Biochemist: The target is a DUF3788 family protein from Eubacteriales: MEAVIHQLFCNPDIYPNEDVLKHALCKNYENYQTMLKIFDYHGLDCEWRYYNDGKAWLCKVVQNKRTIVWVSIWTDYIKTGFYFSPKHIYKVRELDISDVIKGQAPTEDKIKKFNEIVFEINDMSLLADLEKVIKLKIQCK

The starting design is a 67-residue minibinder: QKTKEEYRKEALELMAEIEELATDDNTDEVEEAFYAFTVFSENPDIQGLKEMVEYFKEMKEALKELQ

The two are predicted to dock like this:
């Protein structure tokens, strides 16, 4: 039987507390815990809320009310989304991170007001790259 | 009757308009909407896309009021 990758936490009545997250993430819960430790080290807070436009729980990760990264939970990975302004998006290509992540940064003629960088985290090595992008986002105001 | 692809195209066109209207004061709401669309677009259905389009139309009008 083939498993389909899909978003978890699409029921507004089921808040993603630690017990529910542990069950849903299974082996990936260890990566989630490490990600939370990275957030804590950098002074970031997670704000889980159910959003009607996507009919799912999302975590808004903030530093002093400034959004740093968005998080969603999937069957096989933790998905994160960063948004960079035109003047900062090129700095992603200068980071010592995976070429897959760098390759998401648009070239000059495709740069928008909101330039998205996405991680699909199912491996500890991606968390090191995630932390580098977090640090960059915190510096970019 | 619109297809998934027609709704997706309409949503993308609305996102471009929202992006044009966005200011520093509404960055978080625009980012949430764009991330929600990114996430939703992994497994879309016609009703969900229609609702997303309706939401984007409302956001566009709200942002125009702030101009």
């Amino acid at each position: 039987m083939e498993a389909v990758i899909h978003q978890l936490f699409c029921n507004p009545d089921i808040y993603p507390n630690e017990d529910v997250l542990k069950h849903a993430l299974c082996k990936n819960y260890e990566n989630y815990q490490t990600m939370l430790k990275i957030f804590d080290y950098h002074g970031l807070d997670c704000e889980w809320r159910y959003y009607n436009d996507g009919k799912a729980w999302l975590c808004k990760v903030v530093q002093n009310k400034r959004t740093i990264v968005w998080v969603s939970i999937w069957t096989d990975y933790i998905k994160t989304g960063f948004y960079f302004s035109p003047k900062h998006i090129y700095k992603v290509r200068e980071l010592d991170i995976s070429d897959v992540i760098k390759g998401q940064a648009p070239t000059e003629d495709k740069i928008k007001k909101f330039n998205e960088i996405v991680f699909e985290i199912n491996d500890m090595s991606l968390l090191a790259d995630l932390e580098k992008v977090i640090k960059l986002k915190i510096q970019c105001k | 009757q619109k297809t998934k692809e027609e709704y997706r195209k309409e949503a993308l066109e609305l996102m471009a308009e929202i992006e044009e209207l966005a200011t520093d004061d509404n960055t978080d709401e625009v980012e949430e909407a764009f991330y929600a669309f990114t996430v939703f677009s992994e497994n879309p259905d016609i009703q969900g896309l229609k609702e997303m389009v309706e939401y984007f139309k409302e956001m566009k009008e709200a942002l125009k009021e702030l101009q």

Where do they meet?

Structural biologist: The binder's second helix lies across target strands bearing Tyr51, Trp70 and Tyr83. Its first helix meets the target's Lys112–Phe114 loop, and its third meets the loop around target Asp53. All structures and outcomes here are computed predictions, untested by experiment.

Biochemist: Call the best design so far the template. In helix 2, binder Glu32 rests against target Tyr51 and Trp70, while Ala33 and Ala36 graze the target's Asp53 loop. If the template acquires E32Q, A33G and A36L, which way does binding move?

Structural biologist: Probably nowhere; predicted binding stays flat, so the template stands. Gln32 keeps the packing without a like charge beside target Asp53, and Leu36 reaches target Tyr51 and Leu58. Glycine's cost to the helix may cancel any benefit.

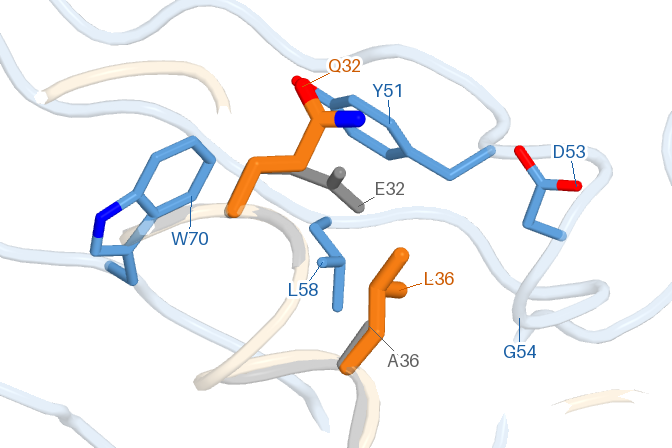
E32Q and A36L near target Tyr51, Asp53, Leu58 and Trp70, with old side chains gray, new ones orange and target residues blue. Only one of the repeated predictions is pictured each time, with dashes for its possible hydrogen bonds; a bond that most other predictions lack is treated as absent in the text.

Biochemist: Binder Glu19, in helix 1, hydrogen-bonds to the backbone of target Lys113 and Phe114. Phe34, in helix 2, leans on target Tyr83 and Phe114. Would E19I with F34L hurt?

Structural biologist: Yes, it's predicted to hurt. No reliable pose emerges, so I can only infer why: isoleucine cannot make those side-chain hydrogen bonds, and leucine offers no aromatic face.

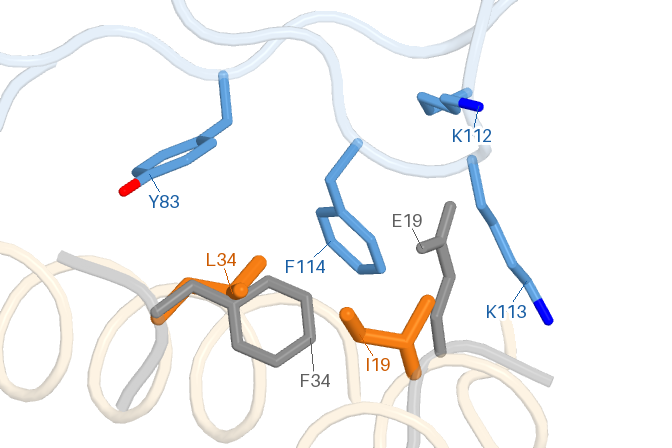
E19I and F34L beside target Tyr83, Lys113 and Phe114.

Biochemist: Binder Asn26, in a loop, has no lasting contact, while Asp28 hydrogen-bonds to target Thr67. Does the N26T, D28S mutant lose or gain affinity?

Structural biologist: It loses a great deal of predicted affinity, and its placement is uncertain. Serine may miss target Thr67, or the pair may unsettle the start of helix 2.

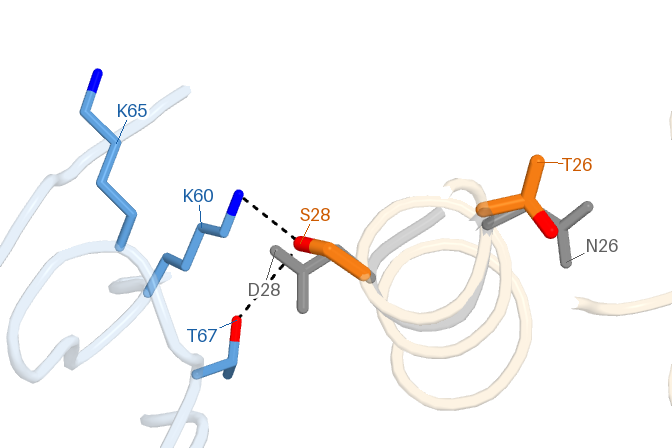
N26T and D28S near target Lys60, Lys65 and Thr67.

Biochemist: Binder Asn43, in helix 2, bonds to target Ile5's backbone, and Glu51, in helix 3, pairs with target Lys55. Summarise the consequence of E19I, N43K and E51I.

Structural biologist: Greatly reduced predicted binding, with no dependable pose. Polar contacts change on every helix at once, so I cannot apportion blame.

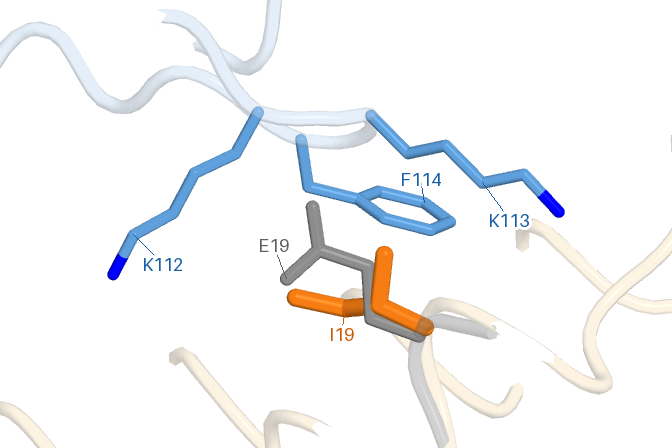
E19I laid onto the template's pose, beside target Lys112, Lys113 and Phe114.

Biochemist: Binder Val30 touches target Phe114, and binder Glu32 and Ala33 sit near target Asp53. Are V30A, E32V and A33Y worth it?

Structural biologist: Probably not; binding is predicted to fall steeply. The new contacts are unresolved, but alanine would cover less of target Phe114, and valine suits helices less than glutamate does.

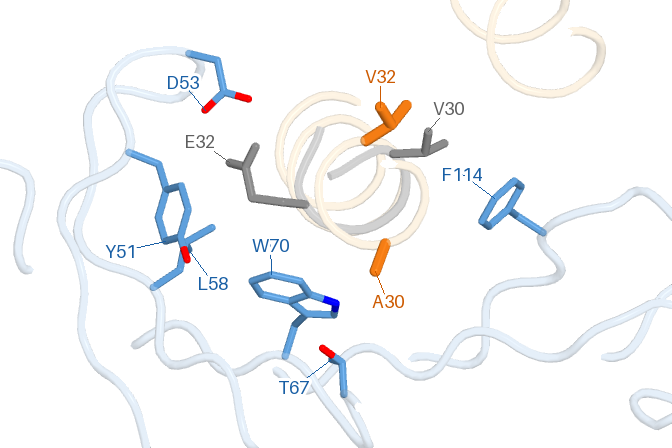
V30A and E32V overlaid on the template's pose, near target Tyr51, Trp70 and Phe114.

Biochemist: Suppose the template takes just E19I and N43K, replacing two partners of the target's backbone. Where does binding go?

Structural biologist: Downward, the prediction says, without a trustworthy pose. Losing Glu19's bonds is a plausible cause. The drop is milder than with E51I included, so that replacement seems costly in this background.

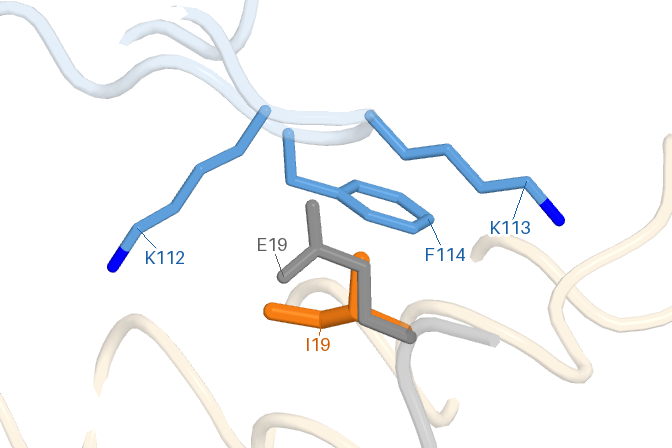
E19I superimposed on the template's pose at target Lys112, Lys113 and Phe114.

Biochemist: Binder Glu19 and Phe34 both touch target Phe114. Would E19I with F34Y weaken the grip?

Structural biologist: Yes, it's predicted to hurt badly. No pose is credible, but alongside E19I, tyrosine fares worse than leucine, perhaps because its hydroxyl is hard to accommodate.

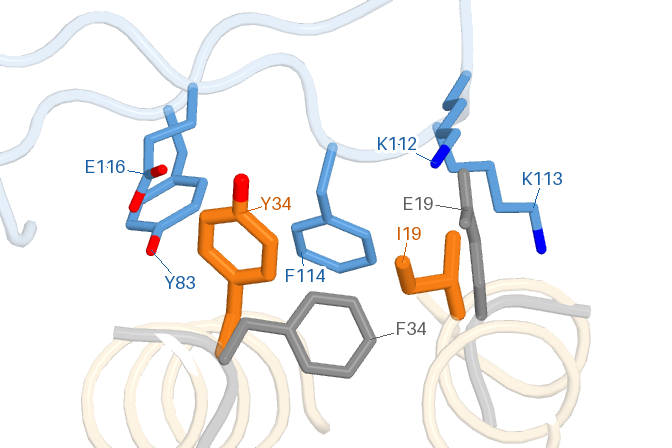
E19I and F34Y laid onto the template's pose, near target Tyr83, Phe114 and Glu116.

Biochemist: Binder Tyr35 nestles among target Leu58, Trp70 and Tyr83, hydrogen-bonding to Ser72 and the Lys79 backbone there. Binder Ala36 skims target Gly54. Does Y35H with A36M gain or lose affinity?

Structural biologist: It is expected to lose affinity. The arrangement is unclear, though histidine is probably too short to fill that pocket and reach the same partners.

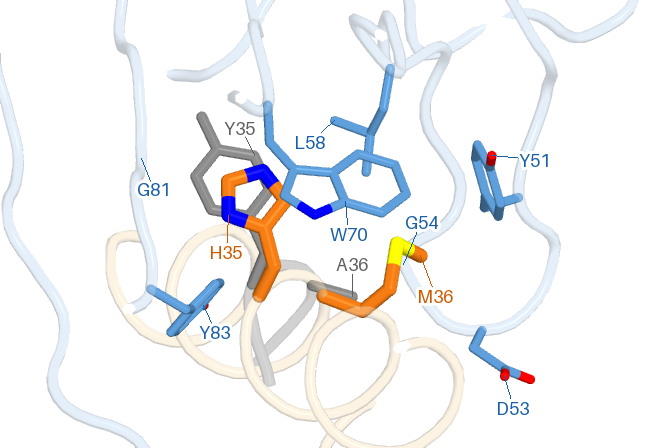
Y35H and A36M among target Tyr51, Leu58, Trp70 and Tyr83.

Biochemist: Binder Glu19 bonds to the target's loop backbone, while its neighbor Glu20 only brushes target Lys113. Sum up the effect of E19D with E20H.

Structural biologist: Much weaker predicted binding, with no clear placement. Aspartate keeps the charge but is one carbon shorter, so it may fall short of that backbone; the histidine could also contribute.

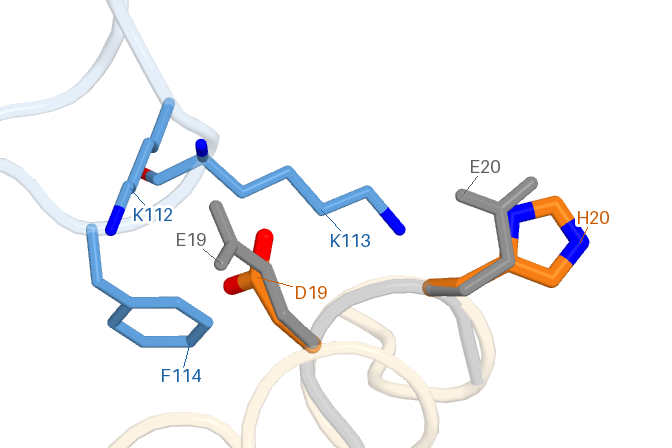
E19D and E20H superimposed on the template's pose, beside target Lys112, Lys113 and Phe114.

Biochemist: Binder Tyr35 fills its pocket, and Met52, in helix 3, lies against target Asp53. Is Y35H with M52Y worthwhile?

Structural biologist: Probably not; computed binding falls sharply, with no settled pose. The loss of Tyr35 is again a likely factor, and a bulky Tyr52 may add to it.

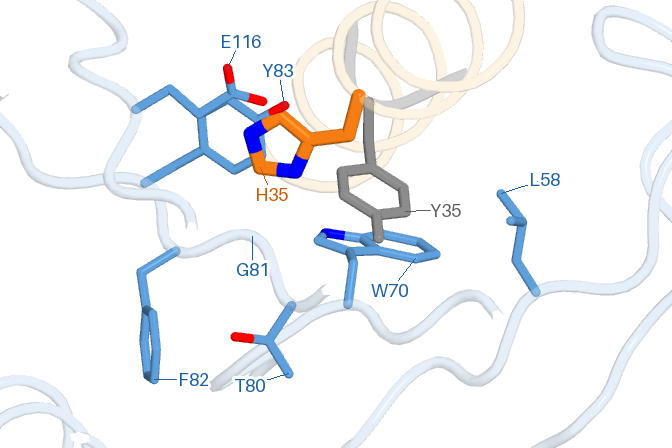
Y35H overlaid on the template's pose, among target Leu58, Trp70 and Tyr83.

Biochemist: Binder Ala22, in a loop, bonds through its backbone to target Lys113 and, like binder Phe34, touches target Phe114. With A22W and F34W, where does binding head?

Structural biologist: Far downward in the prediction. I cannot place this mutant reliably, but two tryptophans could overcrowd target Phe114.

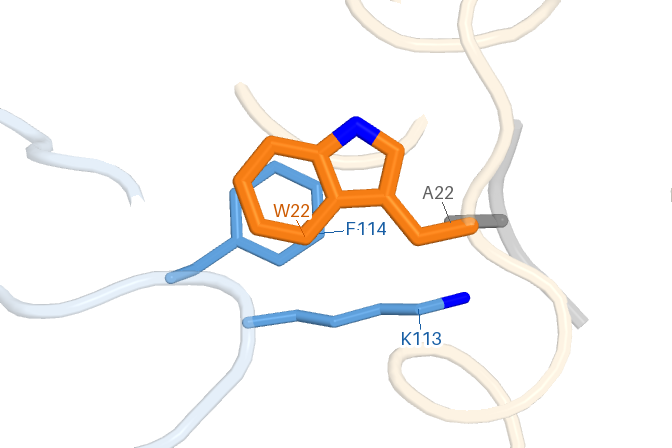
A22W laid onto the template's pose, beside target Lys113 and Phe114.

Biochemist: Binder Glu32 and Phe34 contact the target's aromatic rings, and Tyr55, in helix 3, touches target Asp53. Would E32F, F34L and Y55L hurt?

Structural biologist: Yes, a large fall is predicted, and the pose is in doubt. The old contacts don't single out a cause.

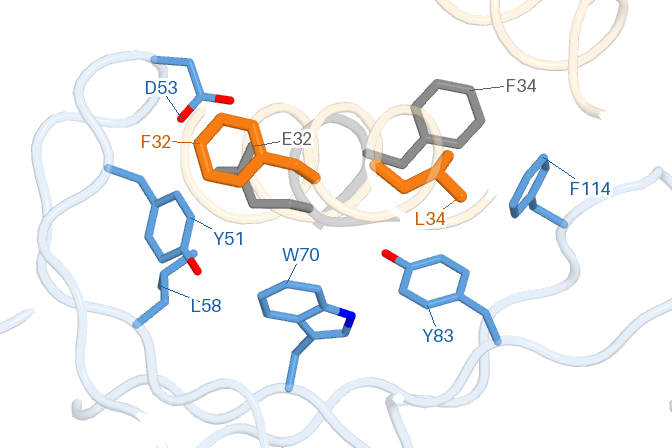
E32F and F34L superimposed on the template's pose, near target Tyr51, Trp70 and Phe114.

Biochemist: Binder Glu42 touches target Trp74 and pairs with target Lys79, close to the target's Glu120. Binder Pro44 has no stable contact, and Tyr55 meets target Asp53. Does the E42G, P44A, Y55R mutant lose or gain affinity?

Structural biologist: It gains predicted affinity and becomes the template. Arg55 forms a salt bridge with target Asp53, while Gly42 and Ala44 make no lasting contact. Binder Glu32 gains bonds to target Arg49 and Tyr51, and binder Phe40 reaches that tyrosine, though binder Glu31 leaves target Trp70. Better charge matching may explain the gain, but no replacement is isolated.

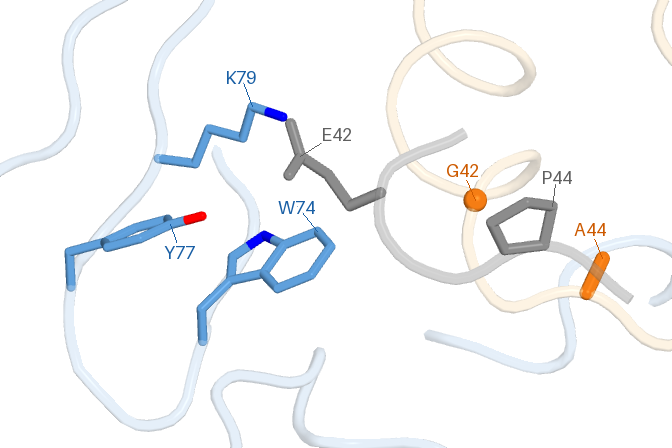
E42G and P44A near target Trp74, Tyr77 and Lys79.

Biochemist: Binder Glu19 still holds the target's loop backbone, and Phe34 touches target Phe114. Summarise E19V with F34W against this template.

Structural biologist: Heavily reduced binding in the prediction, with no convincing pose. Valine cannot supply glutamate's hydrogen bonds, and tryptophan may be too large.

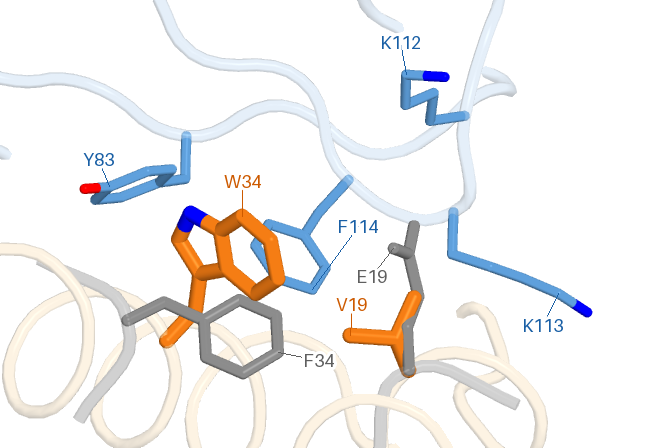
E19V and F34W beside target Tyr83, Lys113 and Phe114.

Biochemist: Binder Thr38 now only brushes target Tyr83 and Glu116, and binder Asn43 grazes target Trp74. Are T38S and N43K worth making?

Structural biologist: Probably, yes. A gain in binding is predicted, so both join the template. Ser38 hydrogen-bonds to target Glu116, and Lys43 to target Gln7 and Gly54's backbone, although binder Glu19 loses its packing against target Phe114. Lysine's reach may help, which suggests that the earlier N43K mutants suffer from their other replacements or their background.

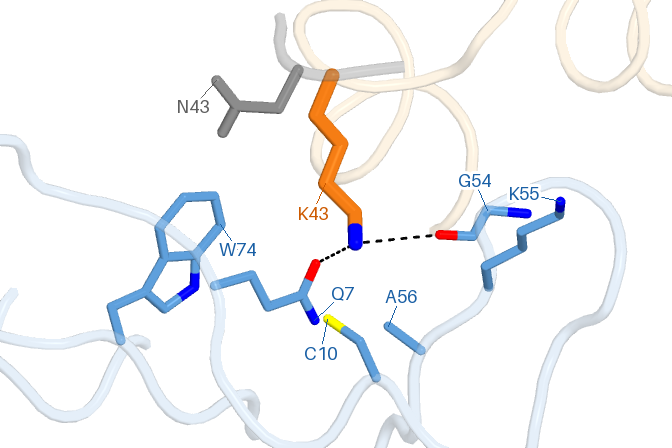
N43K near target Gln7, Gly54 and Trp74.

Biochemist: Binder Glu19 bonds to target Lys113, and Arg55 pairs with target Asp53. Given E19W and R55L, which way does binding shift?

Structural biologist: Steeply downward, as modelled. The new contacts are unknown, but leucine cannot keep the salt bridge, and tryptophan is an unlikely stand-in for a carboxylate.

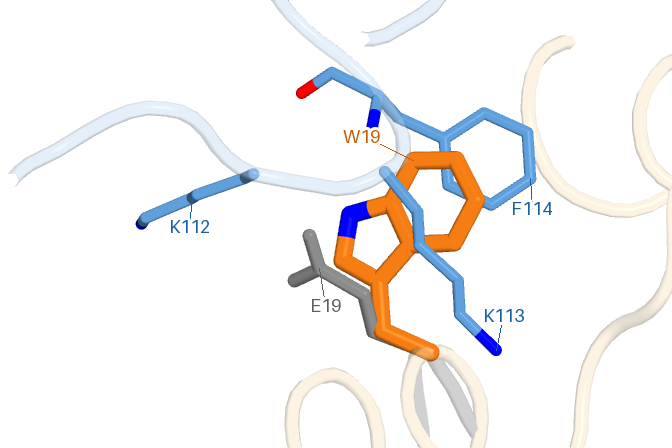
E19W overlaid on the template's pose at target Lys112, Lys113 and Phe114.

Biochemist: Binder Glu19 and Val30 hold the target's Phe114 loop, and Lys43 reaches target Gln7. Would E19F, V30A and K43N hurt?

Structural biologist: Yes, computed binding drops sharply, without a firm pose. Contacts probably weaken at both ends of the interface.

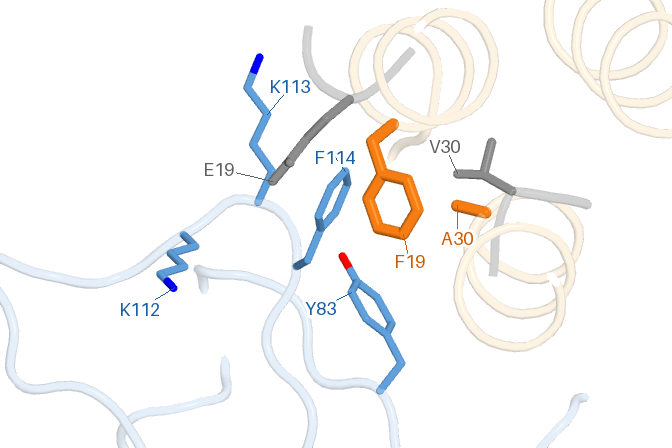
E19F and V30A near target Tyr83, Lys113 and Phe114.

Biochemist: Binder Met15, in helix 1, has no persistent contact, and Glu51 now just skims target Asn52 and Asp53. Does M15L with E51I lose or gain affinity?

Structural biologist: It gains a great deal of predicted affinity, and both replacements are kept. Ile51 settles against target Asn52 and Asp53, while Leu15 stays off the interface. Binder Glu19 regains its bond to target Phe114's backbone, Asp28 its bond to target Thr67, and Glu31 its packing against target Trp70.

Removing a negative charge near target Asp53 may help, or leucine may steady the helical bundle. E51I's earlier cost could reflect the salt bridge to target Lys55, which Glu51 no longer makes in this background.

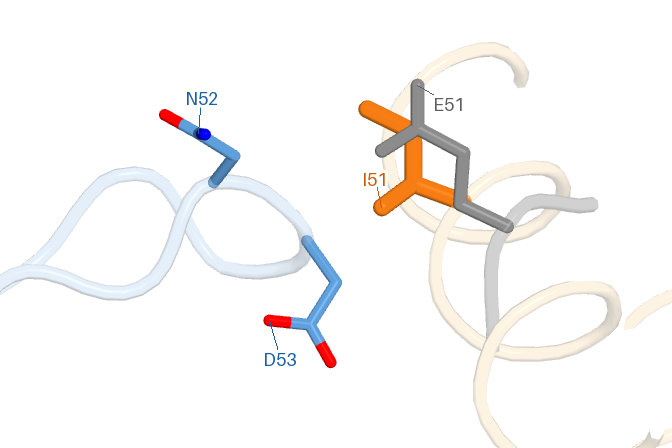
E51I beside target Asn52 and Asp53.

Biochemist: Which design is best overall?

Structural biologist: The one carrying M15L, T38S, E42G, N43K, P44A, E51I and Y55R, which has a confidently modelled interface and far better predicted binding than the start: QKTKEEYRKEALELLAEIEELATDDNTDEVEEAFYAFSVFSGKADIQGLKIMVERFKEMKEALKELQ

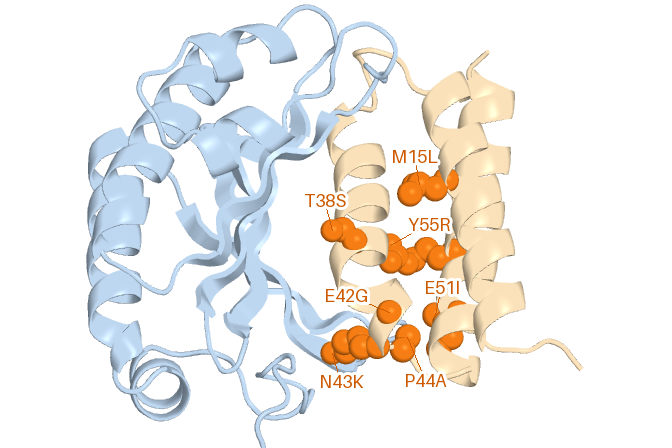
The final complex, with the target pale blue, the binder pale orange and side chains that differ from the start as orange spheres.

Biochemist: So what does this target want from a binder?

Structural biologist: The predictions favor Tyr35 filling the pocket on the target's strands, and Glu19 bonding to the target's loop backbone. Ala22, Val30 and Phe34 supply fitted nonpolar surfaces around target Phe114, while Asp28 bonds to target Thr67 and Glu32 pairs with target Arg49. Near target Asp53 they favor a positive Arg55 and an uncharged Ile51, with Ser38 and Lys43 donating hydrogen bonds elsewhere.

They disfavor mutants that shorten Glu19 or make it hydrophobic, put histidine at 35, or resize the side chains around target Phe114. Every mutant combines replacements, so each single-position preference remains an inference.